Student: The target is a bacterial protein containing a DUF721 domain. Its sequence is: MKSKRKKTKGFDSLSDILPNVINTFRHSPDEKLLQVFEIWNQAVGESVSQNAQPSAFKGRLLLVEVNSSVWMHQLQFLKEDIIRKINETMEEEVVEDIKFKIGTP

The starting design is a 72-residue minibinder: PSPDFMEIMELLVEDPRRLRREFIRILRELGYSEGRARLFFKIFLRQSLRFVKRNPDSEFSRKVYRAIKIFQ

Predicted complex (target, then binder):
Amino acid sequence: MKSKRKKTKGFDSLSDILPNVINTFRHSPDEKLLQVFEIWNQAVGESVSQNAQPSAFKGRLLLVEVNSSVWMHQLQFLKEDIIRKINETMEEEVVEDIKFKIGTP
Amino acid sequence: PSPDFMEIMELLVEDPRRLRREFIRILRELGYSEGRARLFFKIFLRQSLRFVKRNPDSEFSRKVYRAIKIFQ
Repeated sequence: MKSKRKKTKGFDSLSDILPNVINTFRHSPDEKLLQVFEIWNQAVGESVSQNAQPSAFKGRLLLVEVNSSVWMHQLQFLKEDIIRKINETMEEEVVEDIKFKIGTP
Repeated sequence: PSPDFMEIMELLVEDPRRLRREFIRILRELGYSEGRARLFFKIFLRQSLRFVKRNPDSEFSRKVYRAIKIFQ
């Protein structure tokens, strides 16, 4: 077997290949997550969206990363309204529950 | 996984924090918001973990797993 080419300029090629890779994400199980992300500002408003962002789905559980415990507490109070707005905007029951966790949105 | 995806995983193994920085910078230059660029990186990590789970016995997969854990 021939040896593989050394990647002496590996990071220099990243800009050429990255667009191809992220384009595949729209044809993957992550499509719903990307769609929810696009409507997130509409569902929660600008102030919330600056401090909390969707990060993953586990089934129909939406994981949302929040940058402070103050916002986490507030968003728990709003959880049902947020779920309703997301599902209405999506015209589909994509979210059953939300789990908030501290992280970097 | 595509050859391009494999190449990015190799960069993840080589320098995980540099990859995150460059990944996000390039996407921002293409017009994506900071938040969306960071989400794409999280999706990339999740898909890389799926690769690891499908190939649990390879040395490369162990290196990829170790790199992913840096961001936990």

What is the site like?

Tutor: It is largely helical, with nonpolar target residues from Phe11 to Phe37, charged ones such as Arg26 and Asp30, and nearby strands and loops. Three binder helices lie against it. Every structure and effect on binding here comes from computation, not experiment. Each variant is compared with the best design so far, the reference.

Student: What does glutamate in place of binder Arg36 do?

Tutor: It is predicted to be helpful. Arginine forms a salt bridge with target Glu38 but sits near the like charge of target Arg26. Glutamate loses the bridge and still touches target Phe37, so relief of repulsion probably explains the gain. This variant becomes the reference.

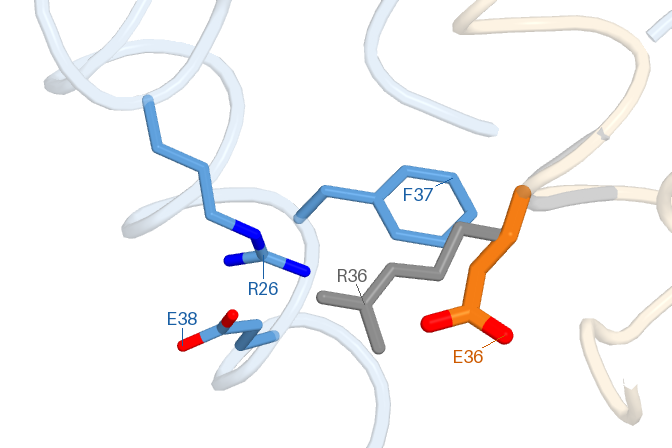
Glutamate in place of Arg36 near target Arg26, Phe37 and Glu38, with the old side chain gray, the new one orange and target residues blue. Each close-up shows one of several predicted models, with close polar atoms joined by dashes; some don't hold up in repeat predictions, and the text doesn't count them.

Student: And leucine in place of binder Asp4?

Tutor: The swap is computed to be neutral and is not kept. Leucine still rests on target Ile17, while hydrogen bonds from this position to target Asn20 and from binder Glu7 to target Ser13 disappear. Neither seems essential.

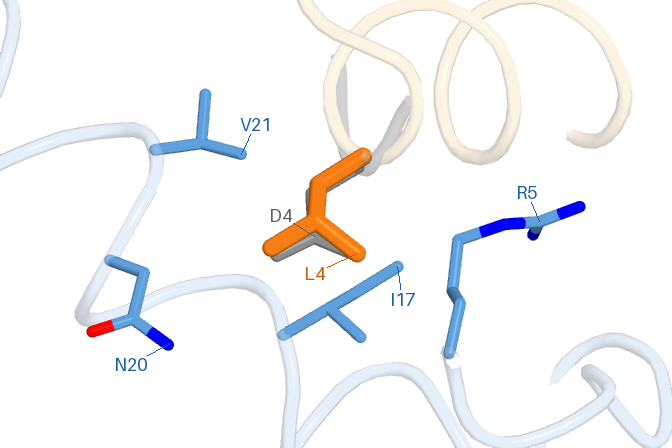
Leucine in place of Asp4, with target Ile17, Asn20 and Val21.

Student: What about phenylalanine in place of binder Glu22, with methionine in place of Leu39?

Tutor: That variant is far less likely to bind, by the model, and is dropped. Position 22 touches target Phe11 either way. Methionine keeps leucine's contacts with target Leu33 and Phe37 but loses Ser55. The fit may be poorer there, though either swap could be responsible.

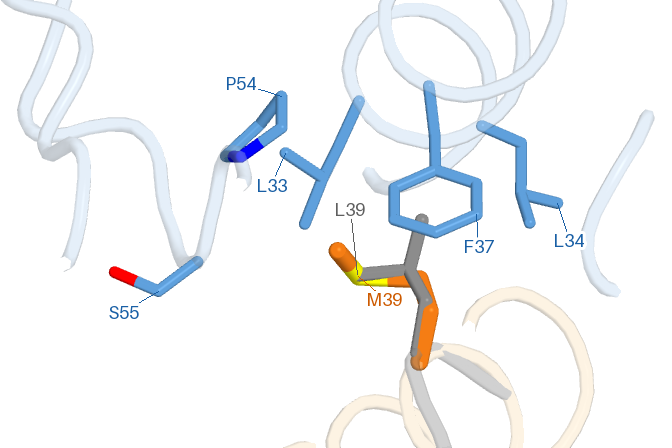
Methionine in place of Leu39, with target Leu33, Phe37 and Ser55.

Student: How does tyrosine in place of binder Phe40 fare?

Tutor: It is predicted to be harmless here, but no improvement, so phenylalanine stays. Both rings sit against target Ile22, Phe25 and Leu34, and the added hydroxyl finds no partner on the target.

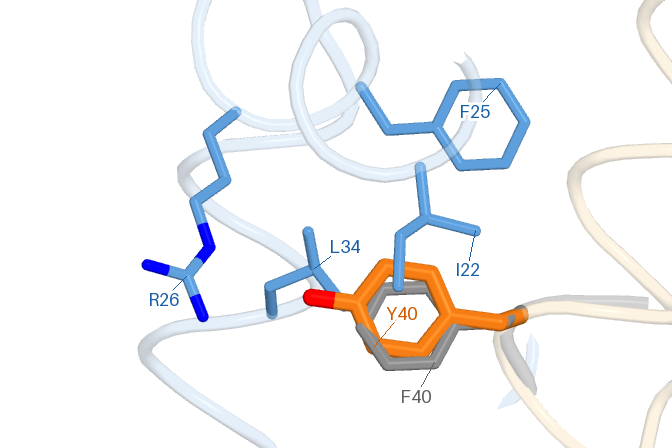
Tyrosine in place of Phe40, with target Ile22, Phe25, Arg26 and Leu34.

Student: Suppose we put glutamate in place of binder Asp4 and arginine in place of Gln47?

Tutor: Together they are expected to help, and both enter the reference. Glu4 keeps target Ile17 but loses the hydrogen bond to Asn20. Arg47 stays against target Phe25 and replaces glutamine's hydrogen bond to target Asp30 with a salt bridge, while binder Arg46 loses its own bridge to Asp30. Arginine plausibly suits a spot with both a ring and an acid, but neither swap is isolated.

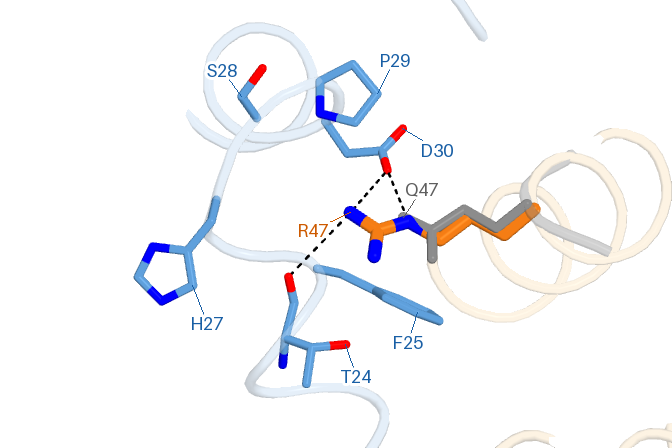
Arginine in place of Gln47, with target Phe25, His27, Ser28 and Asp30.

Student: And tyrosine in place of binder Phe40 on this reference?

Tutor: Now it is computed to be strongly unfavorable, and it is discarded. The ring keeps its three partners and even gains a hydrogen bond to target Arg26, while binder Arg47 gains one to target Ser28. These contacts don't explain the drop. Evidently a swap's effect can depend on the surrounding sequence.

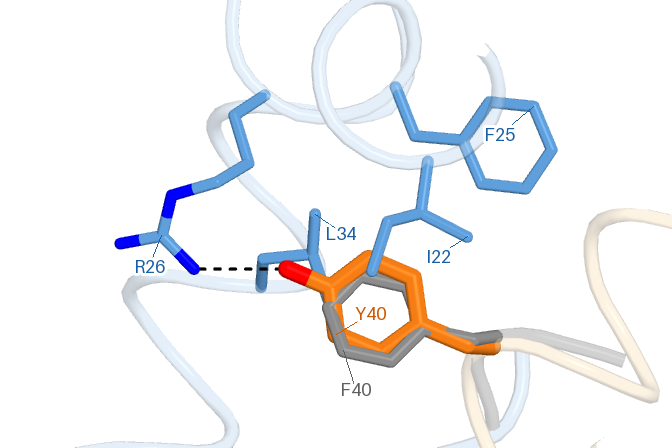
Tyrosine in place of Phe40, with target Ile22, Phe25, Arg26 and Leu34.

Student: What happens with isoleucine in place of binder Arg38?

Tutor: This is expected to hurt, so arginine remains. Both touch target Pro105, the last residue of the chain, but only arginine donates a hydrogen bond to its backbone. Losing that polar anchor is the likely cost.

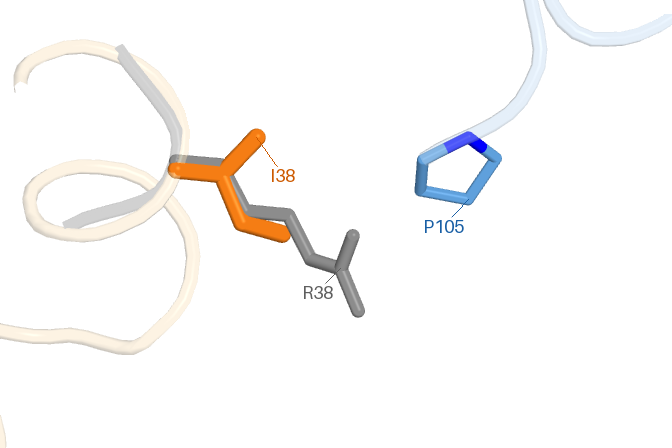
Isoleucine in place of Arg38, beside target Pro105.

Student: And valine in place of binder Phe23?

Tutor: The model makes binding much less likely, and the swap is left out. Valine still reaches target Leu18, but binder Phe5 and Phe44 lose target Phe25, and binder Tyr32 loses target Ile22. The large ring may brace the surrounding packing, and new hydrogen bonds from binder Arg47 apparently cannot compensate.

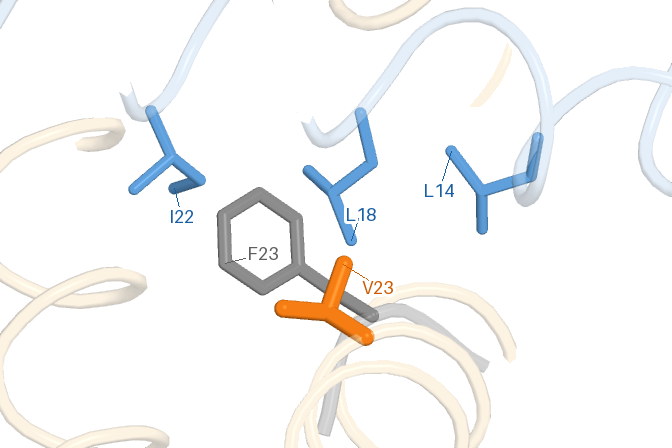
Valine in place of Phe23, with target Leu14, Leu18 and Ile22.

Student: How about phenylalanine in place of binder Glu7, plus alanine in place of Leu30?

Tutor: The pair is predicted to make little difference and is not adopted. Phe7 trades a hydrogen bond to target Ser13 for packing against Gly10 and Ser13, and keeps Ile17. Leu30 only grazes target Pro19, so alanine probably has little to lose.

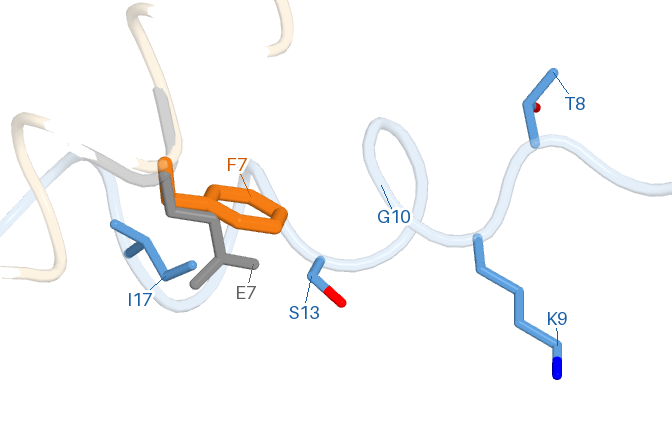
Phenylalanine in place of Glu7, with target Gly10, Ser13 and Ile17.

Student: What of glutamate in place of binder Leu19, with glutamine in place of Ile26?

Tutor: By the model, this variant is about as likely to bind as the reference, which stands. Glu19 loses target Phe11 and only brushes Leu14, while Gln26 keeps isoleucine's contacts with target Leu14, Ser15 and Leu18. Several nearby contacts go too, so this end of the interface seems fairly tolerant.

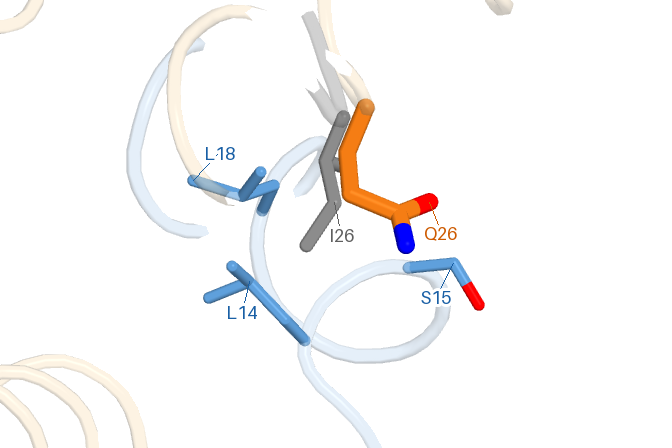
Glutamine in place of Ile26, with target Leu14, Ser15 and Leu18.

Student: And arginine in place of binder Glu34, with phenylalanine in place of Gly35?

Tutor: The combination is computed to be favorable, and both swaps join the reference. The old residues hardly engage the target. Arg34 now hydrogen-bonds to target Gln50, and Phe35 lies against target Phe37, Gln50, Gln53 and Pro105. Binder Glu36 also gains a salt bridge to target Arg26. Covering unused surface probably helps, although the credit cannot be divided.

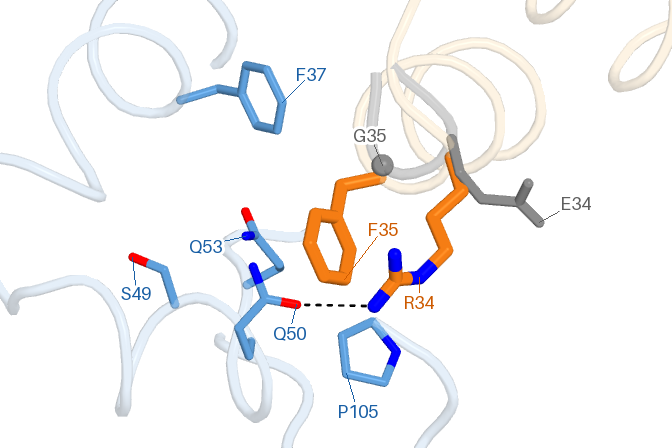
Phenylalanine in place of Gly35 and arginine in place of Glu34, with target Phe37, Gln50, Gln53 and Pro105.

Student: What does leucine in place of binder Ile43 do?

Tutor: It is predicted to be very harmful, so isoleucine stays. Isoleucine contacts target Phe25, Asp30, Leu33 and Leu34. Leucine misses Leu33, and binder Leu39 loses target Leu34 and Ser55. The two side chains are the same size, which points to shape as the issue.

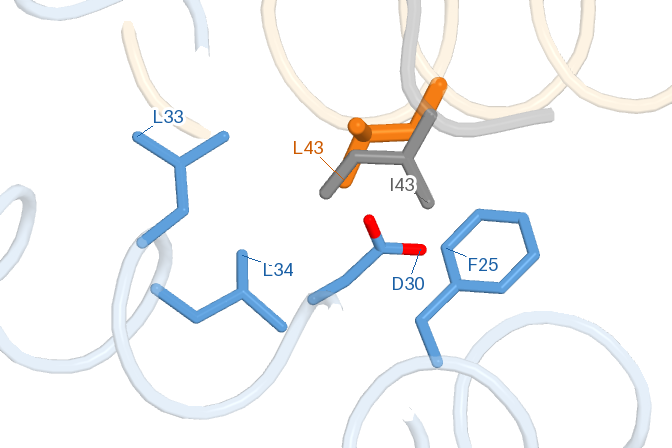
Leucine in place of Ile43, with target Phe25, Asp30, Leu33 and Leu34.

Student: And methionine in place of binder Arg46?

Tutor: That is expected to hurt badly and is not carried forward. Arginine hydrogen-bonds to the backbone of target Ser55 and touches Ala56, whereas methionine lies against target Leu33. Binder Phe35 also loses target Gln50, Gln53 and Pro105, suggesting that arginine helps hold this helix in position.

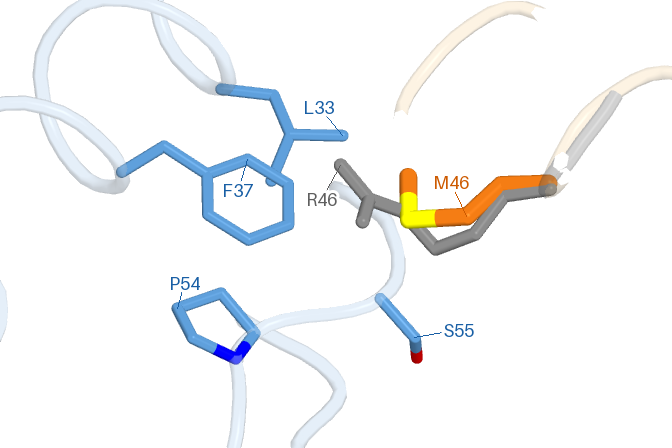
Methionine in place of Arg46, with the old binder laid onto the new pose, near target Leu33, Phe37 and Ser55.

Student: What about leucine in place of binder Ile8, with glycine in place of Arg38?

Tutor: The result is computed to be highly unfavorable, and neither is kept. Leu8 retains target Ile17, Leu18 and Val21 but loses Leu14. Gly38 gives up the hydrogen bond to target Pro105, as isoleucine does, and glycine can also destabilize a helix. Both swaps may contribute.

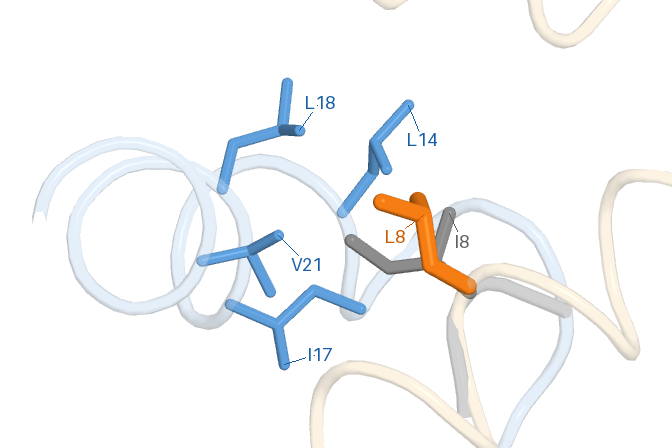
Leucine in place of Ile8, with target Leu14, Ile17, Leu18 and Val21.

Student: And glutamate in place of binder Leu19, with phenylalanine in place of Leu39?

Tutor: This pairing is predicted to do considerable harm, leaving the reference unchanged. Glu19 loses target Leu14. Phe39 gains target Leu33 but loses Ser55, as methionine does, and the binder's Glu36 salt bridge and Lys42 hydrogen bond to target Thr104 disappear. Since Glu19 is tolerated in an earlier pair, the bulky ring is the likelier cause, though that is unproven.

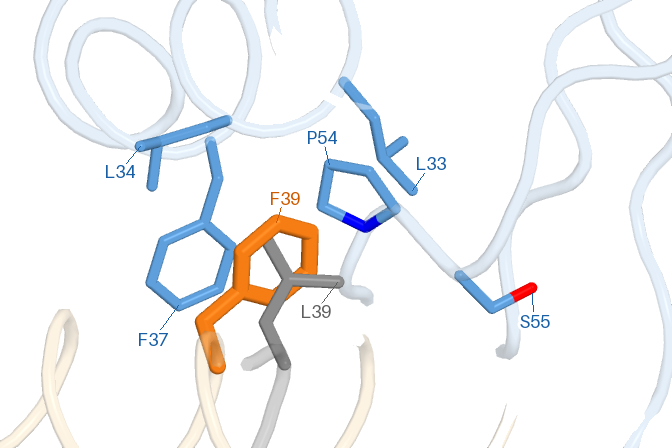
Phenylalanine in place of Leu39, with target Leu33, Leu34, Phe37 and Ser55.

Student: How does phenylalanine in place of binder Tyr32 fare?

Tutor: It is expected neither to help nor to hurt, and tyrosine is retained. Either ring rests on target Ile22 from a binder loop, so the hydroxyl appears dispensable.

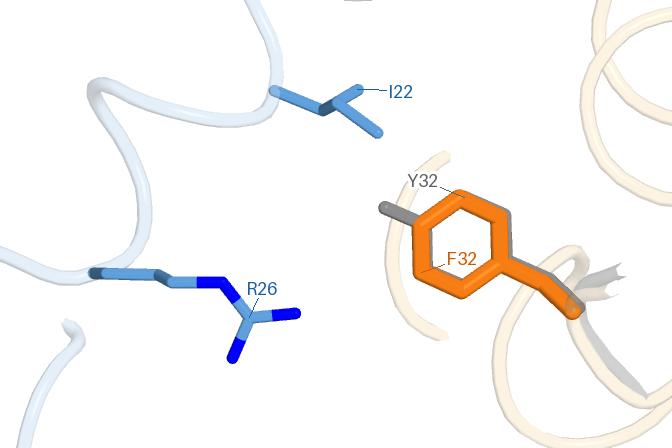
Phenylalanine in place of Tyr32, with target Ile22 and Arg26.

Student: And valine in place of binder Ile43?

Tutor: Binding becomes far less likely, by the model, so the swap is dropped. Valine keeps target Phe25 and Asp30 but reaches neither Leu33 nor Leu34. Binder Phe35 loses some packing, and Glu36 its salt bridge. Valine has isoleucine's branching and leucine its size, yet this spot seems to need both.

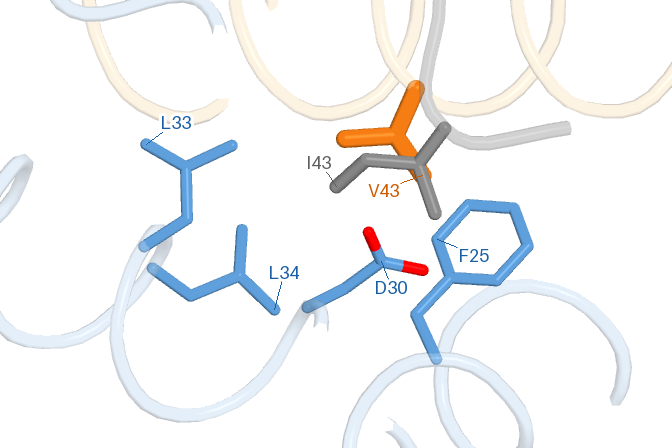
Valine in place of Ile43, with target Phe25, Asp30, Leu33 and Leu34.

Student: Which design comes out best overall?

Tutor: The one carrying Glu4, Arg34, Phe35, Glu36 and Arg47. By the model, it is far more likely to bind than the start, and its interface is confidently predicted. Its sequence is: PSPEFMEIMELLVEDPRRLRREFIRILRELGYSRFEARLFFKIFLRRSLRFVKRNPDSEFSRKVYRAIKIFQ

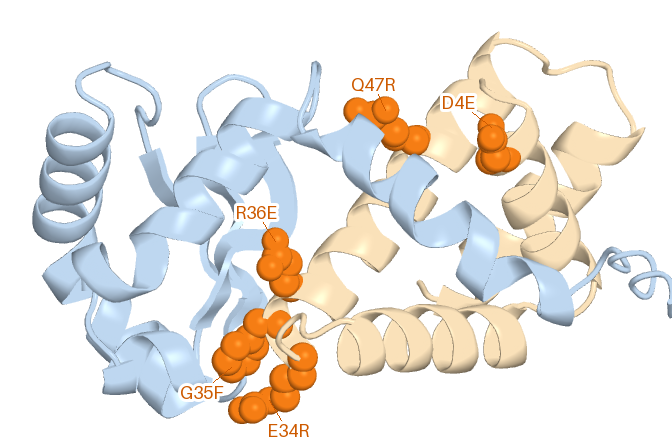
The final complex, with the target pale blue, the binder pale orange and side chains that differ from the start as orange spheres.

Student: So what does this target want from a binder?

Tutor: The predictions favor a closely fitted nonpolar core: binder Phe23 against target Leu18, Phe40 against target Ile22, Phe25 and Leu34, and Ile43 reaching target Leu33 and Leu34. Paired swaps suggest keeping binder Ile8 and Leu39 too, and placing a ring at position 35 over target Phe37.

Around that core, they favor an acid at binder position 36 near target Arg26, and arginines at 38 and 46 to donate hydrogen bonds to the target backbone. Arginines at 34 and 47, facing target Gln50 and Asp30, belong to favorable pairs. Binder positions 4, 7, 19, 26, 30 and 32 look more forgiving.

The things to avoid are a positive charge beside target Arg26, smaller or reshaped core side chains, tyrosine at binder position 40 in the improved design, and nonpolar replacements for the arginines that grip the target backbone.